Mutating a minibinder against cotton bHLH121

The target is transcription factor bHLH121-like isoform X2 from Gossypium hirsutum.

Target sequence: MDHQWKPNDFSMPAAADLDPSNPEPRQRQEMEATDPIAARKVQKADREKLRRDKLNEQFVELGNTLDPDRPKNDKVTILVDTTQMLKDLTVEVNRLRAECSSLTEESRELTQEKNEL

Starting binder: MTLEEFLIVLIAKFVKIIFNMREDNRDKRVEKLLKKVEKALKKSDKNDEEKLEDAIEIFEEAKKIVEKEAKKDTDGDDDEEELLEELFEVLN

A model of the two together, with the target as the first chain:
Amino acid sequence: MDHQWKPNDFSMPAAADLDPSNPEPRQRQEMEATDPIAARKVQKADREKLRRDKLNEQFVELGNTLDPDRPKNDKVTILVDTTQMLKDLTVEVNRLRAECSSLTEESRELTQEKNEL
Amino acid sequence: MTLEEFLIVLIAKFVKIIFNMREDNRDKRVEKLLKKVEKALKKSDKNDEEKLEDAIEIFEEAKKIVEKEAKKDTDGDDDEEELLEELFEVLN
Repeated sequence: MDHQWKPNDFSMPAAADLDPSNPEPRQRQEMEATDPIAARKVQKADREKLRRDKLNEQFVELGNTLDPDRPKNDKVTILVDTTQMLKDLTVEVNRLRAECSSLTEESRELTQEKNEL
Repeated sequence: MTLEEFLIVLIAKFVKIIFNMREDNRDKRVEKLLKKVEKALKKSDKNDEEKLEDAIEIFEEAKKIVEKEAKKDTDGDDDEEELLEELFEVLN
């Protein structure tokens, strides 16, 4: 007795709604496919909405990755801040690598001095 | 989470957004980039340094895409083109 999610020739249990692989229904609820062009337009609009919603979710996730406490920002600000953080983190990683290399060399020199005593 | 792991995650989310912003995400350059992201995220037994080198390469490729798109005289004036222009300014 669900919505017309089963009007396609592939009927799925409710748990299958976790898997978008089933074909989208061409019929909506109580509406018959009396106008197949209109039914297809509704299905296309539903897919486009899902894509936009997914994109919005991805922006929220990126903003939360940058800072979980940040105010909700517009998309431009989130992308600019992400780009700047990527640049800053790359510089910091390279600095840490250089520091580790320097400490490794100092350790080698100290060991050599000890052995020469 | 190490700095290398955090950087990889940040790059992955950034590239996914760039790919999904383009309505025609059939651009072969972007599709190839997303495949590189998927490969970098699927572990293999790569250590964090190797993952970071993959992530830096992916980021450099993403920068080239943003730079090329920002230099185009596009016939569309939409939010995605504005985002690309802003990213180009930050990258340079």

Every structure and binding outcome here is a computer prediction, not a measurement.

What does F6V/N20P do to the starting binder, our first parent?

Result: A large predicted loss, so the parent stays. Binder F6 lies against target T65, M85 and L89, while binder N20 hydrogen-bonds to target R51 and Q58. The mutant cannot be placed reliably. Proline lacks asparagine's amide and may distort helix 1.

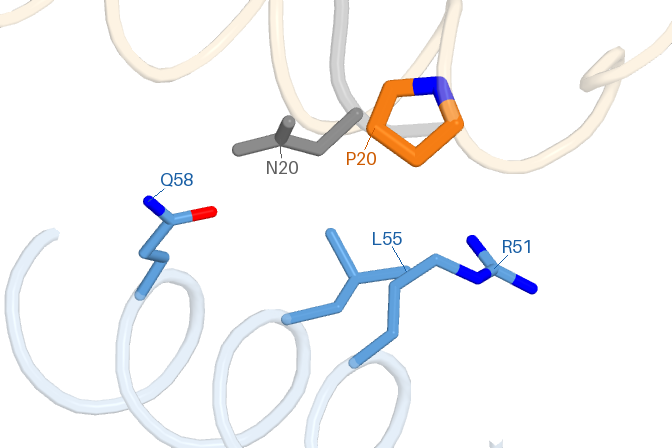
N20P overlaid on the parent's pose, with the old side chain gray, the new one orange, and target R51, L55 and Q58 blue. Dashes in these pictures mark polar contacts in a single prediction; only those that persist from model to model count as bonds in the text.

How does I11K/I17R fare?

Result: Predicted affinity is far lower, with no dependable bound structure. In the parent, I11 touches target L86, and I17 meets target Q58, F59 and L62. Burying positive charges against these mostly nonpolar partners is probably costly.

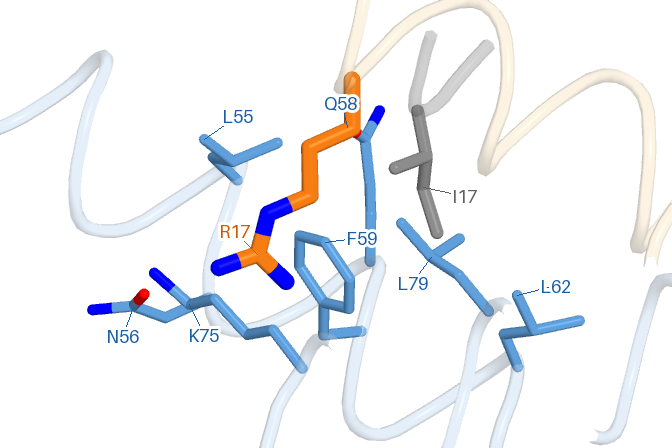
I17R overlaid on the parent's pose, near target Q58, F59 and L62.

What about F6M/L52R?

Result: Computed binding goes down. Methionine replaces the ring beside target M85 and L89, and arginine replaces a helix 3 leucine touching target V93 and R97. Repulsion from R97 is plausible, but the new contacts are uncertain.

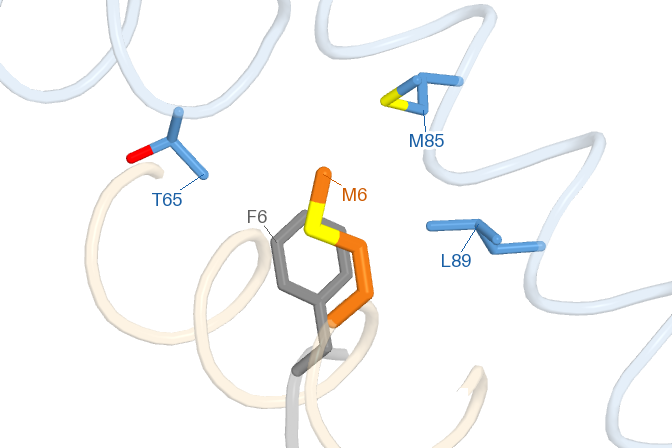
F6M with target T65, M85 and L89.

What happens with two tyrosines, E4Y/F6Y?

Result: Predicted affinity is about the same, and the parent is kept. Binder position 4 makes no lasting contact either way. Y6 still touches target T65 and L89, giving up M85 and adding a hydrogen bond to the T65 backbone, perhaps an even trade.

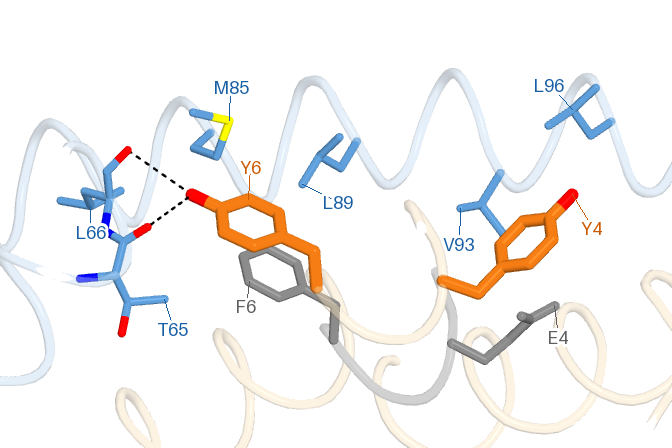
E4Y/F6Y with target T65, M85, L89, V93 and L96.

How does the complex respond to I17P/L52W?

Result: The pair is predicted to destabilize it severely, leaving no credible binding arrangement. Proline may disrupt helix 1 where it meets target F59 and L62, and tryptophan may crowd target V93 and R97.

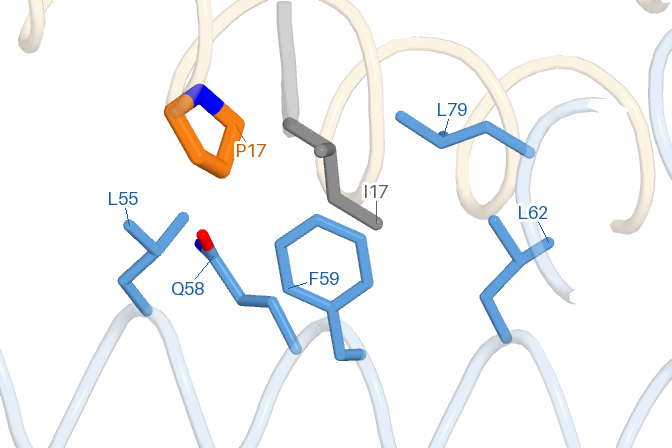
I17P superimposed on the parent's pose, beside target Q58, F59 and L62.

What if the step is F14L/I17F?

Result: Computed binding drops sharply, and the new contacts cannot be trusted. The parent's F14 rests on target L79, T82 and L86. Both mutations stay hydrophobic, so shape may matter: leucine could leave a gap at 14, or phenylalanine could overfill 17.

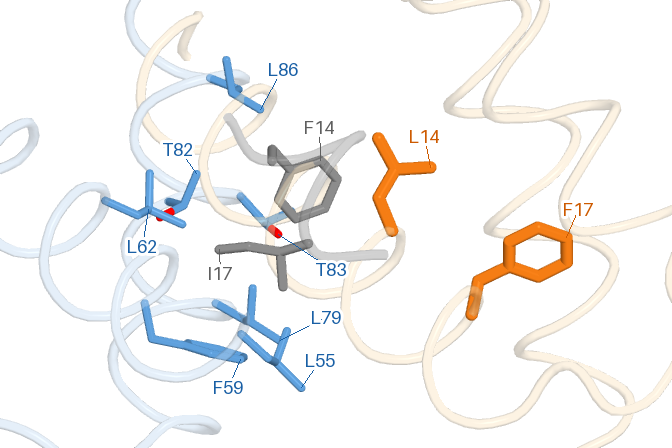
F14L/I17F overlaid on the parent's pose, with target F59, L62, L79, T82 and L86.

Where does M21F/L91Y lead?

Result: To a predicted loss. In the parent, M21 only grazes target L55 and L79, and L91 on helix 4 meets target T83. The rings may fit poorly, though the mutant's placement is too uncertain to tell.

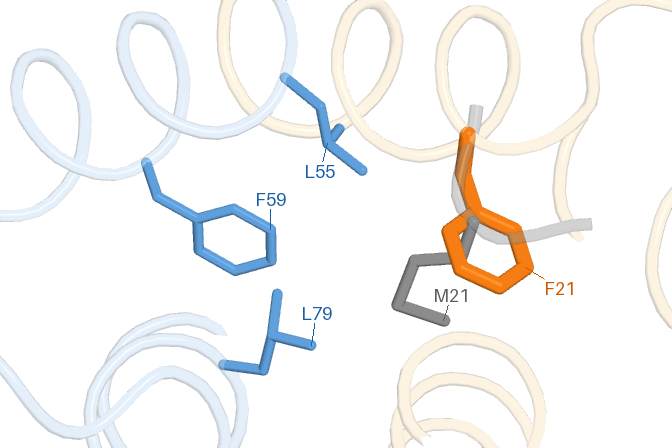
M21F with target L55, F59 and L79.

What comes of F6I/I17Y?

Result: Predicted affinity decreases greatly, and no clear binding mode emerges. This step removes a ring beside target M85 and adds one beside target F59 and L62. As with phenylalanine, bulk at binder position 17 is a suspect.

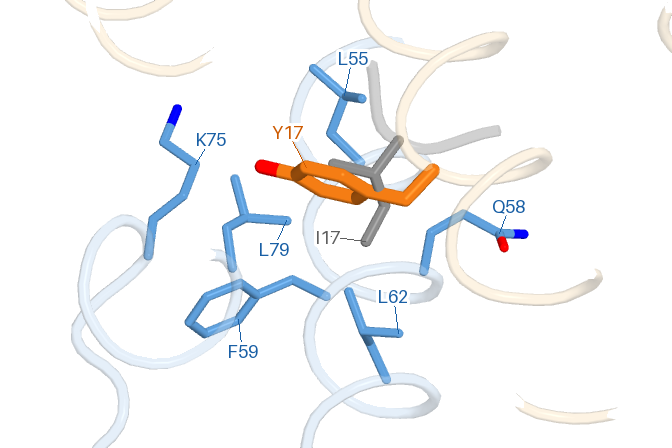
I17Y among target Q58, F59 and L62.

What do two alanines, E4A/K16A, do?

Result: Computed binding goes up, and this becomes the parent. Before and after, binder position 4 has no stable target partner and position 16 just brushes target Q58. The contacts don't explain the gain; alanine's helical preference might steady helix 1.

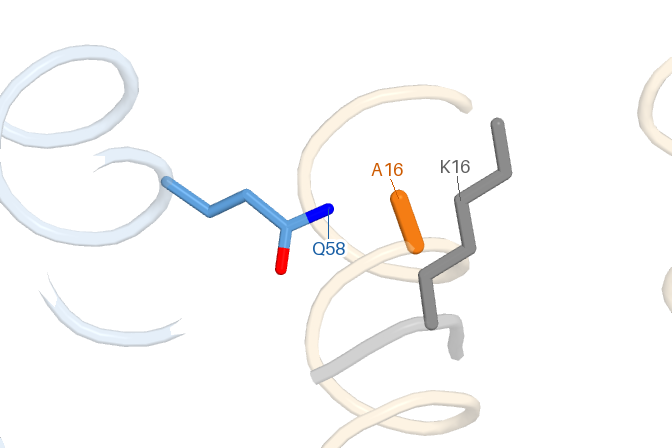
K16A beside target Q58.

How does this parent take L10K/L52I?

Result: With a large predicted loss, and no reliable bound structure. Binder L10 sits against target T82, M85 and L86, a largely nonpolar patch likely to resist lysine's charge. Reshaping binder L52, beside target V93, could also contribute.

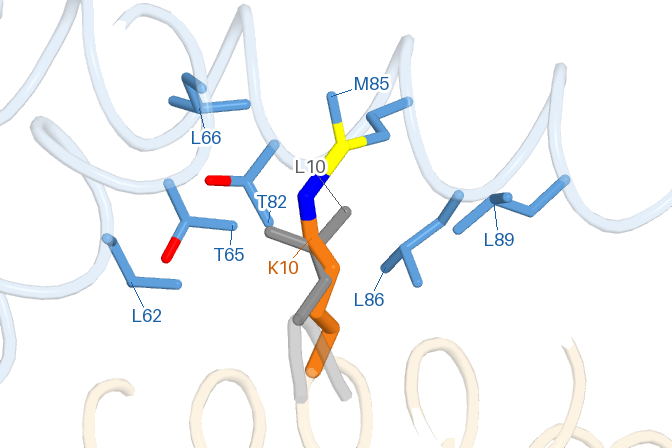
L10K with target T82, M85 and L86.

What is the effect of I17W/E23R?

Result: Predicted affinity is much lower. The binder's loop residue E23 lies near target E48, so arginine could relieve a repulsion. Tryptophan, however, may not fit isoleucine's place among target L55, Q58, F59 and L62. The mutant's contacts remain unresolved.

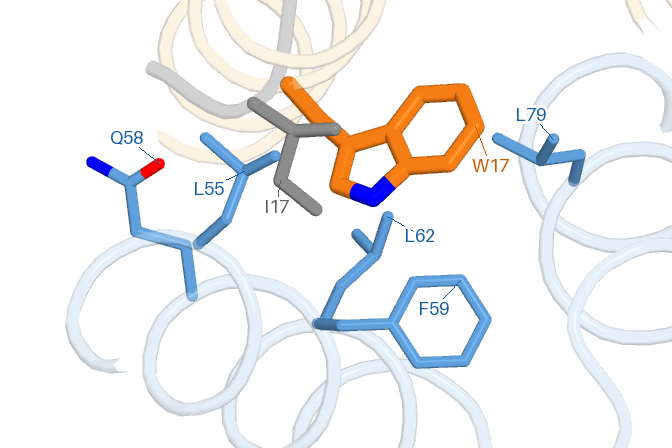
I17W with target L55, Q58, F59 and L62.

And F6N/E23A?

Result: The step is predicted to destabilize the complex. Binder N6 loses the ring's contacts with target T65, M85 and L89, while A23 touches target R51 instead of E48. Binder D77 and E80 gain salt bridges to target R52 and R51, but binder I56 and F59 lose touch with target R97 and T90. Lost nonpolar packing seems to outweigh the additions.

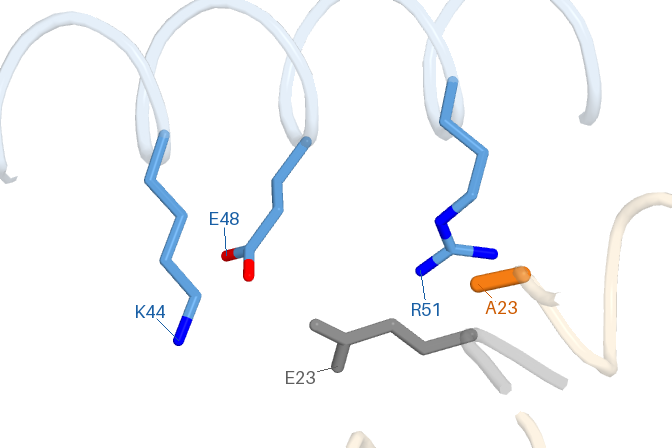
E23A with target K44, E48 and R51.

What does the pairing I17D/E23A give?

Result: Computed binding falls steeply, with no convincing placement. Aspartate puts a short, charged side chain where isoleucine met target L55, F59 and L62. The previous step also carries E23A and loses less, which casts suspicion on I17D.

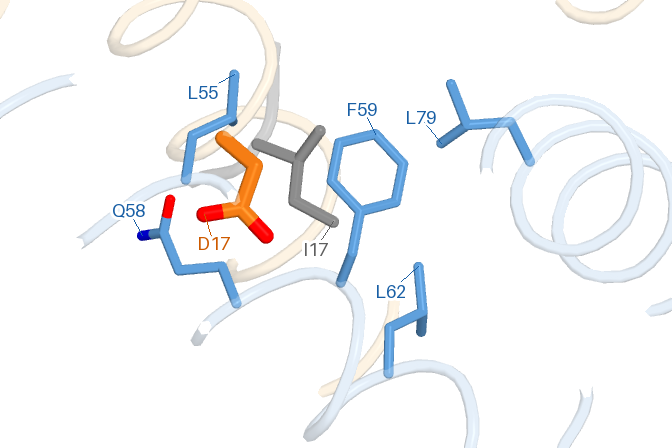
I17D overlaid on the parent's pose, near target L55, F59 and L62.

What follows from L10V/A70I?

Result: Predicted affinity increases, and both mutations are carried forward. Binder V10 keeps target M85 and L86 and trades T82 for L66. Binder N20 gains a hydrogen bond to target R51 and takes over I17's contact with target L55. Valine preserves the nonpolar character that lysine removed, but shares the credit with I70, which has no persistent target contact and might act within the binder.

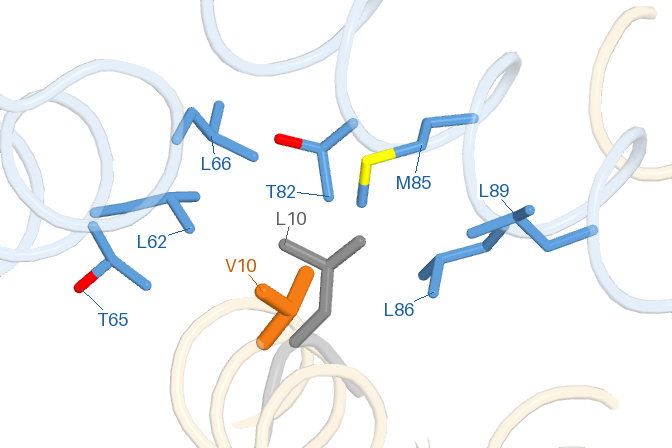
L10V with target L66, T82, M85 and L86.

How about L34E/L87I?

Result: A predicted gain, making this the parent. On helix 4, I87 keeps target L79 and exchanges V80 for T83, which binder F14 now also reaches. Isoleucine's branching may suit this surface, although E34 on helix 2, without a regular target partner, could help indirectly.

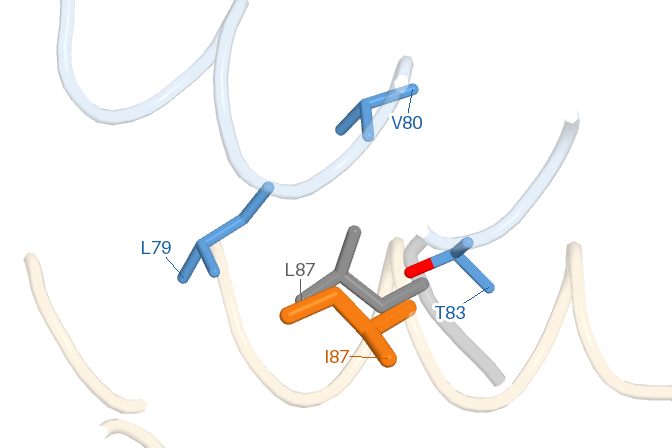
L87I with target L79, V80 and T83.

What does L3P/F6L change?

Result: Predicted affinity is higher, and both mutations are kept. The parent's L3 has no consistent contact, whereas P3 meets target E92 and L96. Binder L6 touches target L89 instead of T65, L66 and M85. Binder L7 gains target V93, and binder E49 reaches target C100 and hydrogen-bonds to T104, while some contacts elsewhere lapse. Proline is usually tolerated in a helix's first turn, and the pair may let this end settle differently.

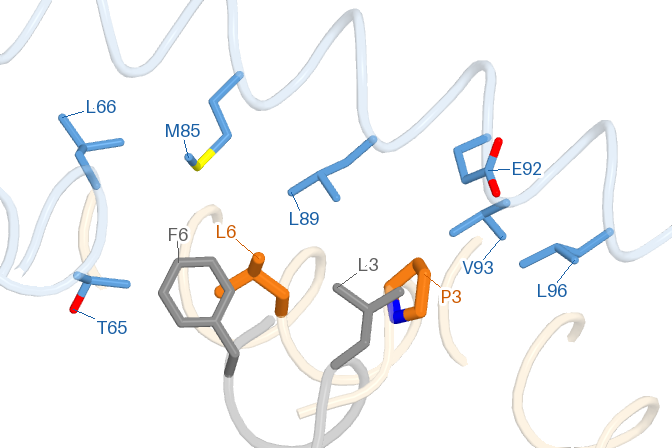
L3P/F6L with target T65, M85, L89, E92 and L96.

The best design carries L3P/E4A/F6L/L10V/K16A/L34E/A70I/L87I. Its interface is confidently modelled, and its predicted affinity is far higher than the starting binder's.

Final binder: MTPAELLIVVIAKFVAIIFNMREDNRDKRVEKLEKKVEKALKKSDKNDEEKLEDAIEIFEEAKKIVEKEIKKDTDGDDDEEELLEEIFEVLN

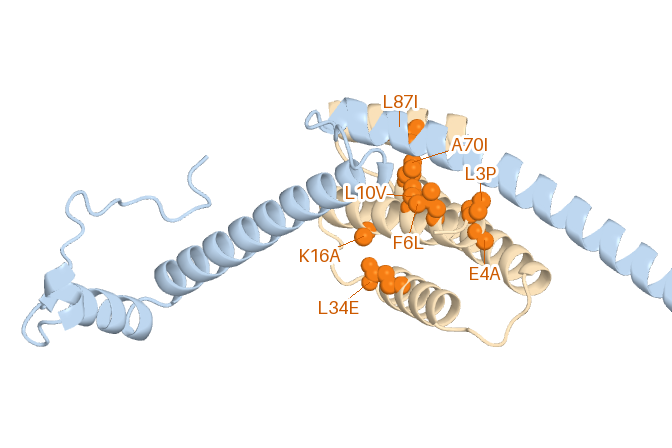
The final complex, with the target pale blue, the binder pale orange and the mutated side chains as orange spheres.

For this target, the predictions favor a hydrophobic stripe along binder helix 1. L6 and L7 cover target L89, V10 and I11 meet target L86, F14 spans target L79, T82 and L86, and I17 fits against target Q58, F59 and L62. On helix 3, L52 and I56 cover target V93 and R97. On helix 4, aliphatic I87, V90 and L91 gather around target T83. Polar side chains line the edges: binder K13 and E23 form salt bridges with target E61 and R51, binder N20 hydrogen-bonds to target R51 and Q58, and binder E49 to target T104.

Because the mutations come in pairs, single-position lessons are inferences. The strongest is to keep isoleucine at 17, since every step placing a charge, a ring or proline there brings a large predicted loss. The predictions also disfavor charges at 10, 11 and 52, asparagine at 6, and proline late in helix 1. They favor modest nonpolar changes, namely proline at 3 with leucine at 6, alanines at 4 and 16, valine at 10 and isoleucine at 87, around an unchanged F14, I17 and N20.